Engineer: The target is an ArsR family transcriptional regulator from Alphaproteobacteria.

Target sequence: MSANQVIREERRGLILQLLSKVPQFTANEVIIRDHLIGMGCPTGWDVLVGELAWLDEQGLIQLDKPGGLAIAKITRQGQDAADGTTRYPGVRTPLPL

Starting minibinder: MSERERELLEDAKKIIRRMGPRYADMLNAFLEKNGLNPDSTKIVLFAQNLFVRAKRELEEEEQ

Predicted complex (target, then binder):
Amino acid sequence: MSANQVIREERRGLILQLLSKVPQFTANEVIIRDHLIGMGCPTGWDVLVGELAWLDEQGLIQLDKPGGLAIAKITRQGQDAADGTTRYPGVRTPLPL
Amino acid sequence: MSERERELLEDAKKIIRRMGPRYADMLNAFLEKNGLNPDSTKIVLFAQNLFVRAKRELEEEEQ
Repeated sequence: MSANQVIREERRGLILQLLSKVPQFTANEVIIRDHLIGMGCPTGWDVLVGELAWLDEQGLIQLDKPGGLAIAKITRQGQDAADGTTRYPGVRTPLPL
Repeated sequence: MSERERELLEDAKKIIRRMGPRYADMLNAFLEKNGLNPDSTKIVLFAQNLFVRAKRELEEEEQ
């Protein structure tokens, strides 16, 4: 609801944007976390697990955990949110250049 | 680990060193450079596992 809510919504947007650009729209959680850290959005494992679960519950990704490693695939609805085609509450797109 | 896999692992390390945390760009560059099929989910996930291993090994070298 404050700065923390803005950061959370931006993190979700960064996750969706990464997934929309990777081959097969799929990435494991280690890749996702490293991406977020590299984008200046430090993210602990507990936080990432929560954001992936939220995105999955909203239908923006499909989350699977083969062999104990979470793998996320973006859905069409998630791609629309990531590129700004649809304003999705709880998701913010990264700032323009 | 096979000779091919070792070569792929070393290429992953080179890409990580050059491009940093831009993982979408890194994965696409890696697949293209090595002639790996980006339309195969198995190959894409394999490449990501190599990147996880490569990142971990690079971090250990910096210790």

Analyst: All structures and binding outcomes here are computed predictions, with nothing measured experimentally.

Engineer: What does L45E, in the binder's third helix, do?

Analyst: It is predicted to weaken binding. Binder Leu45 rests against target Ile71, and with glutamate the binder has no reliable placement. A charge probably suits that hydrophobic neighbor poorly. The starting design remains the parent sequence, the best so far and the basis for the next step.

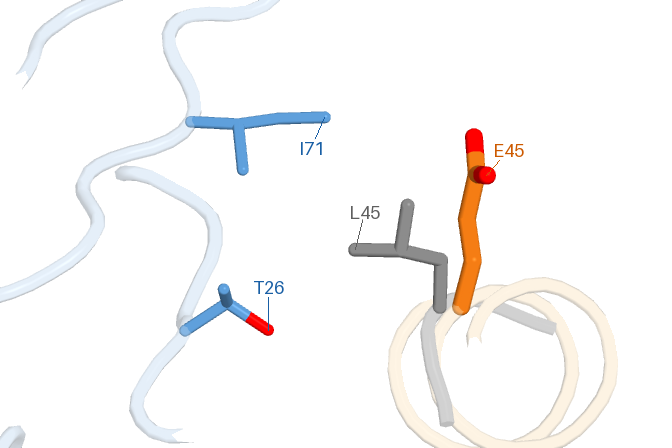
L45E near target Thr26 and Ile71, with the old side chain gray, the new one orange and target residues blue. Each close-up shows one of several predicted models, with close polar atoms joined by dashes; a bond that most other predictions lack is treated as absent in the text.

Engineer: And R53E, farther along that helix?

Analyst: Predicted binding is essentially unchanged. Neither arginine nor glutamate makes a lasting contact with the target, which may be why the charge reversal is tolerated. Binder Arg53 stays.

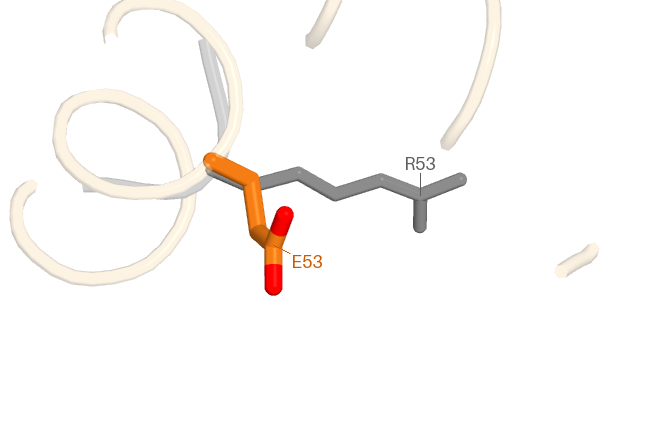
R53E, with no target residue near enough to draw.

Engineer: What about L31Y in the second helix with Q48F in the third?

Analyst: The pair gives a large predicted loss and is dropped. Binder Leu31 touches target Pro23, while binder Gln48 hydrogen-bonds to the backbone of target Thr26 and Asn28 and lies against Ala27 and Ile31. The variant cannot be placed with confidence. Phenylalanine's side chain cannot make those bonds, a plausible cause, though the tyrosine may contribute.

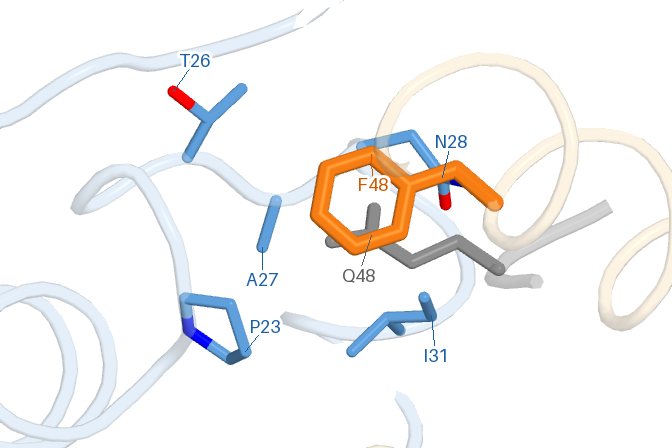
Q48F among target Pro23, Thr26, Ala27, Asn28 and Ile31.

Engineer: How does L31F fare alone?

Analyst: The modelled interaction gets much stronger. Binder Phe31 meets target Pro23 as leucine does, and an aromatic face may fit the proline ring better. The gain comes although binder Ala24 loses target Val22 and binder Leu27 loses target Pro23. L31F enters the parent sequence.

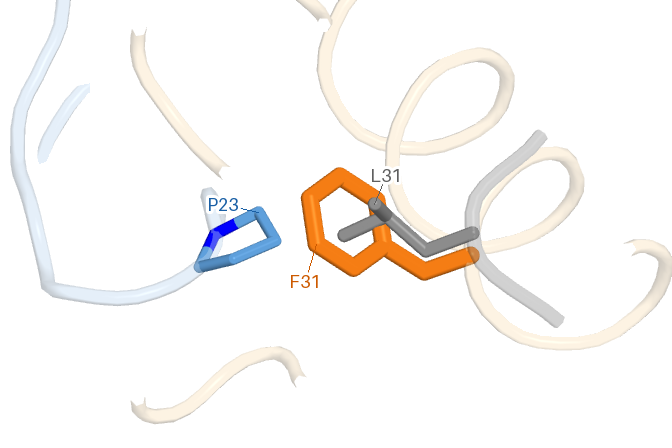
L31F beside target Pro23.

Engineer: What happens with F51W in the third helix?

Analyst: It is computed to be highly unfavorable. Binder Phe51 only grazes target Ile31, yet tryptophan leaves no dependable binding arrangement. The larger ring may crowd the interface or the binder's own fold, but that faint contact cannot settle it. Phenylalanine stays.

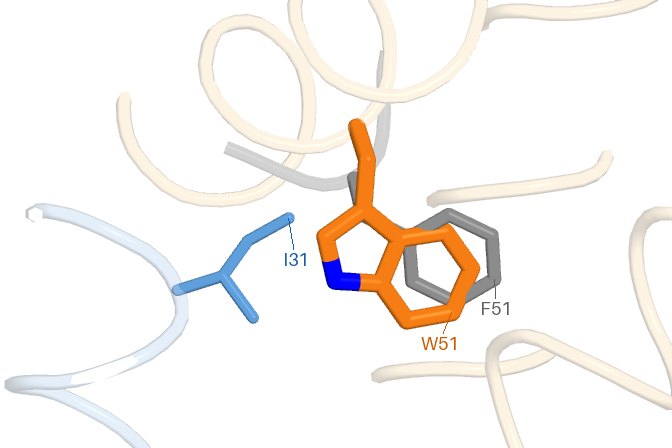
F51W beside target Ile31.

Engineer: And I16V, in the first helix, together with L45Y?

Analyst: That design is far inferior by the score and is set aside. Binder position 16 has no stable target contact either way, and binder Tyr45 still meets target Ile71. Elsewhere, binder Leu27 regains target Pro23 and backbone hydrogen bonds appear to target Gln24 and Asn28, but binder Pro21 and Tyr23 lose their packing against target Gly38 and Asp34, respectively. The bulkier tyrosine may shift the binder, though neither substitution is isolated.

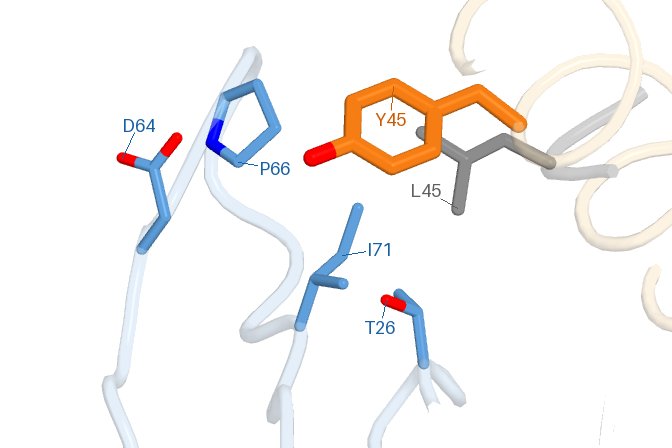
L45Y with target Thr26, Asp64, Pro66 and Ile71.

Engineer: What does D25P do, early in the second helix?

Analyst: It brings a large predicted gain and joins the parent sequence. Binder Asp25 has no consistent target partner, whereas proline nestles against target Leu18 and His35. Binder Arg22 now reaches target Gly38 and Met39, binder Ala24 trades target Lys21 for Leu18, and binder Tyr23 releases target His35. Proline is often comfortable in a helix's first turn, so it may steady this segment while adding nonpolar surface.

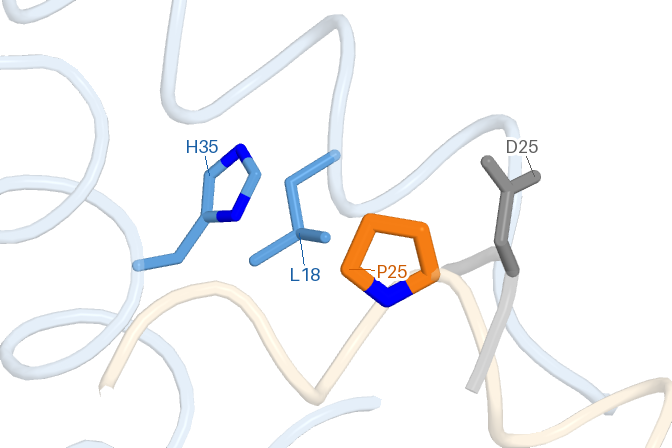
D25P with target Leu18 and His35.

Engineer: What about Y23P in that helix, with P21N in the loop before it?

Analyst: Together they are predicted to weaken binding greatly, so the pair is discarded. Binder Tyr23 lies against target Ile31 and Asp34 and hydrogen-bonds to the latter; proline touches Ile31 and His35 without that bond. Binder Pro21 contacts target Asp34 and Gly38, while asparagine keeps Asp34 and bonds to its backbone. Binder Arg22 and Ala24 also lose their new contacts. Removing the tyrosine may matter, but this step cannot apportion the loss.

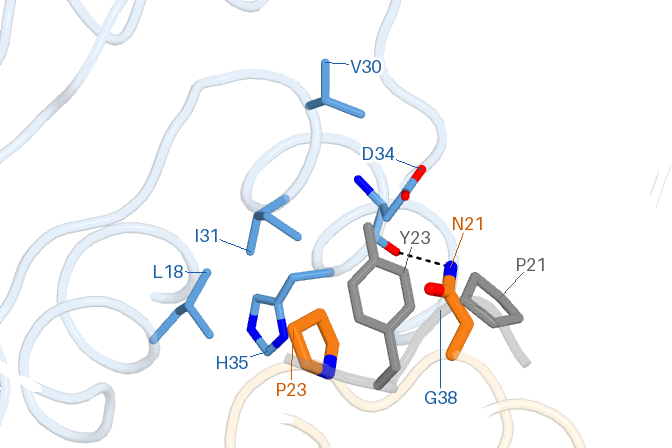
Y23P and P21N with target Leu18, Val30, Ile31, Asp34, His35 and Gly38.

Engineer: How do N28Q, in the second helix, and L45N fare together?

Analyst: The modelled interaction gets much weaker, and neither is kept. Binder Asn28 hydrogen-bonds to the backbone of target Lys21 and touches Pro23, while the longer glutamine holds no steady contact. Binder Asn45 merely brushes target Ile71. Other packing appears, but binder Arg22 and Ala24 lose their parent contacts. Both a misplaced amide and lost hydrophobic surface could contribute.

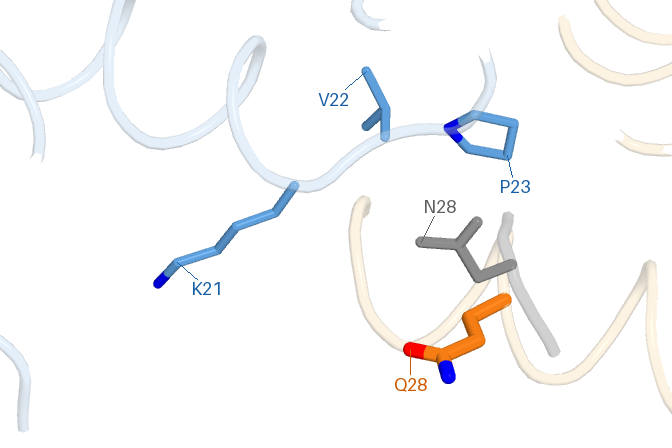
N28Q near target Lys21, Val22 and Pro23.

Engineer: And A24I, near the start of the second helix?

Analyst: It is a large predicted loss. Binder Ala24 sits against target Leu18, whereas isoleucine meets target Ile31 and His35. Binder Pro25 loses both its partners, and binder Arg22 gives up target Met39 while gaining a hydrogen bond to the Gly38 backbone. The branched side chain seems too big for the parent arrangement, so alanine stays.

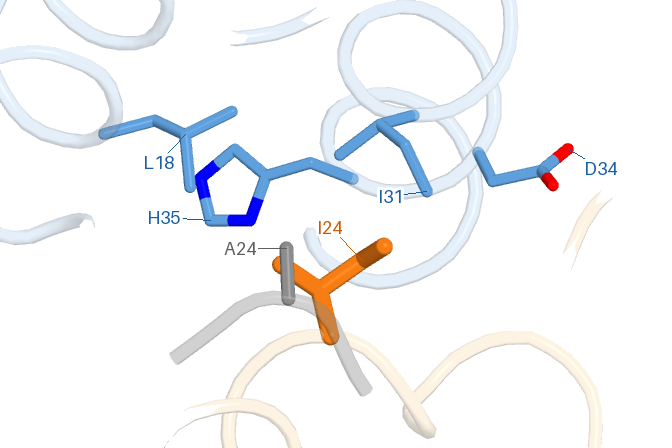
A24I among target Leu18, Ile31, Asp34 and His35.

Engineer: What comes of P21I with N49Y in the third helix?

Analyst: The combination is computed to be strongly unfavorable and is dropped. Binder Ile21 lacks proline's contacts with target Asp34 and Gly38. Binder Asn49 skims target Asn28 and Leu69, and tyrosine skims only Asn28. Binder Arg22 comes off target Gly38 and Met39, and binder Ala24 returns from target Leu18 to Lys21. That suggests a displaced loop, with either substitution possibly responsible.

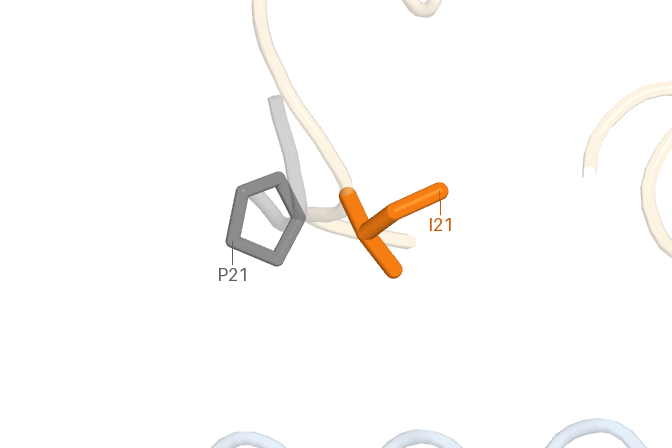
P21I, with the old binder overlaid on the new pose and no target residue near enough to draw.

Engineer: Suppose P21N is paired with T41I in the third helix?

Analyst: This is predicted to strengthen binding, and both enter the parent sequence. Binder Thr41 hardly reaches target Gln24, whereas isoleucine packs against Gln24 and Thr26. Binder Asn21 exchanges proline's packing for glancing contacts with target Asp34, His35, Ile37 and Gly38. The isoleucine's added surface is a plausible explanation, but neither substitution is tested alone.

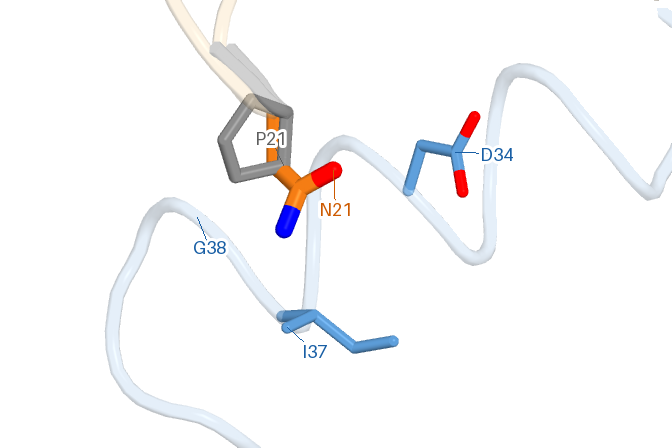
P21N near target Asp34, Ile37 and Gly38.

Engineer: From there, what do N21Y and P25A do?

Analyst: They give a design far inferior by the score. Binder Tyr21 settles against target Gly38 and Met39, which binder Arg22 loses. Binder Ala25 lacks proline's hold on target Leu18 and His35, and binder Ala24 also leaves Leu18. The tyrosine may displace the arginine, or losing proline may loosen the whole segment. The parent sequence stands.

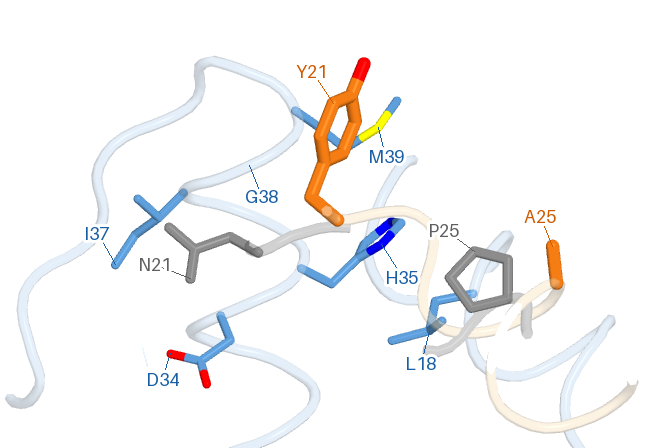
N21Y and P25A with target Leu18, Asp34, His35, Ile37, Gly38 and Met39.

Engineer: And D39T, in the loop before the third helix?

Analyst: Modelled binding gets much weaker, so binder Asp39 stays. Both side chains only brush target Gln24, leaving the result unexplained locally. Farther away, binder Ala24 and Pro25 lose target Leu18, and binder Arg22 loses target Gly38. Aspartate might help set the loop's shape.

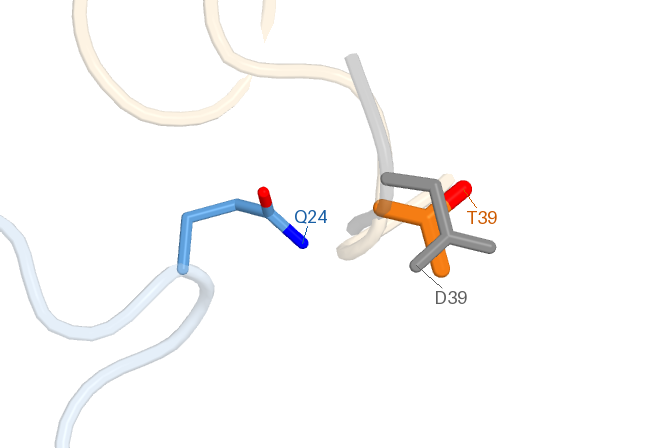
D39T beside target Gln24.

Engineer: What about V52A in the third helix?

Analyst: It is a predicted loss. Binder Val52 leans on target Val30, which alanine scarcely reaches. The shorter side chain probably gives up useful hydrophobic contact, and valine is retained.

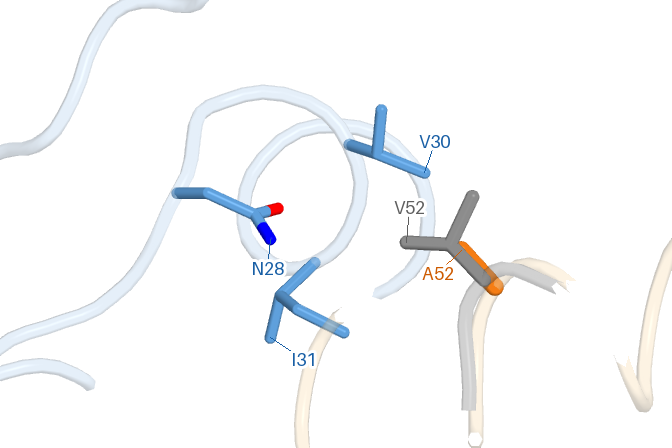
V52A with target Asn28, Val30 and Ile31.

Engineer: How does K55R fare, a turn farther along?

Analyst: It is computed to be very unfavorable, so binder Lys55 stays. Either residue forms a salt bridge with target Asp34, so charge alone does not explain it. Binder Asn21 gains target Gly38 and binder Tyr23 gains target His35, while binder Arg22 and Ala24 lose their parent contacts. Arginine's longer reach may hold this region in a different position.

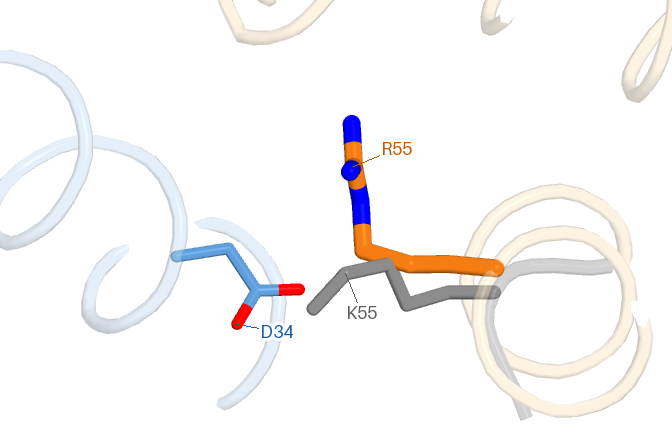
K55R beside target Asp34.

Engineer: And P38A, in the loop between the second and third helices?

Analyst: It is predicted to weaken binding sharply and is not kept. The backbone of binder Pro38 hydrogen-bonds to target Gln24, and with alanine the binder's placement becomes uncertain. Proline's rigidity probably positions the loop for that bond.

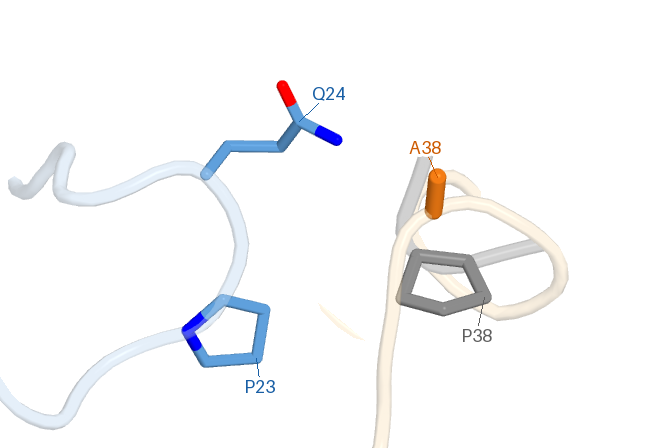
P38A near target Pro23 and Gln24.

Engineer: Which design is best overall?

Analyst: The one carrying P21N, D25P, L31F and T41I. It is far superior to the start by the score, and its interface is predicted with confidence.

Final sequence: MSERERELLEDAKKIIRRMGNRYAPMLNAFFEKNGLNPDSIKIVLFAQNLFVRAKRELEEEEQ

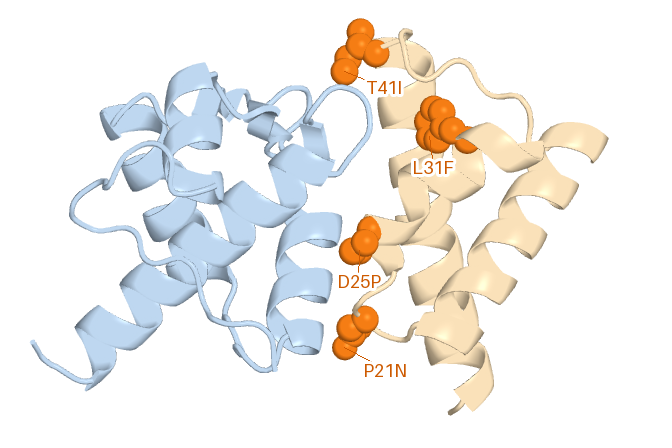
The final complex, with the target pale blue, the binder pale orange and side chains that differ from the start as orange spheres.

Engineer: What does this target want from a binder?

Analyst: The predictions favor closely fitted nonpolar side chains: binder Phe31 on target Pro23, a small Ala24 and a rigid Pro25 on target Leu18, and aliphatic Leu45 and Val52 on target Ile71 and Val30. Binder Ile41, against target Gln24 and Thr26, is favored in company with binder Asn21.

They also favor keeping the polar links: binder Asn28 and Gln48 to the target backbone, binder Tyr23 and Lys55 to target Asp34, and the backbone of binder Pro38 to target Gln24. The evidence for binder Tyr23, Asn28 and Gln48 comes only from paired substitutions.

In the binder, they disfavor a negative charge at position 45, more bulk at 24 or 51, and even the modest-looking D39T and K55R. Many large predicted losses coincide with binder Arg22 leaving target Gly38 and Met39 and binder Ala24 leaving target Leu18, so the favored substitutions fit their own site while preserving that arrangement.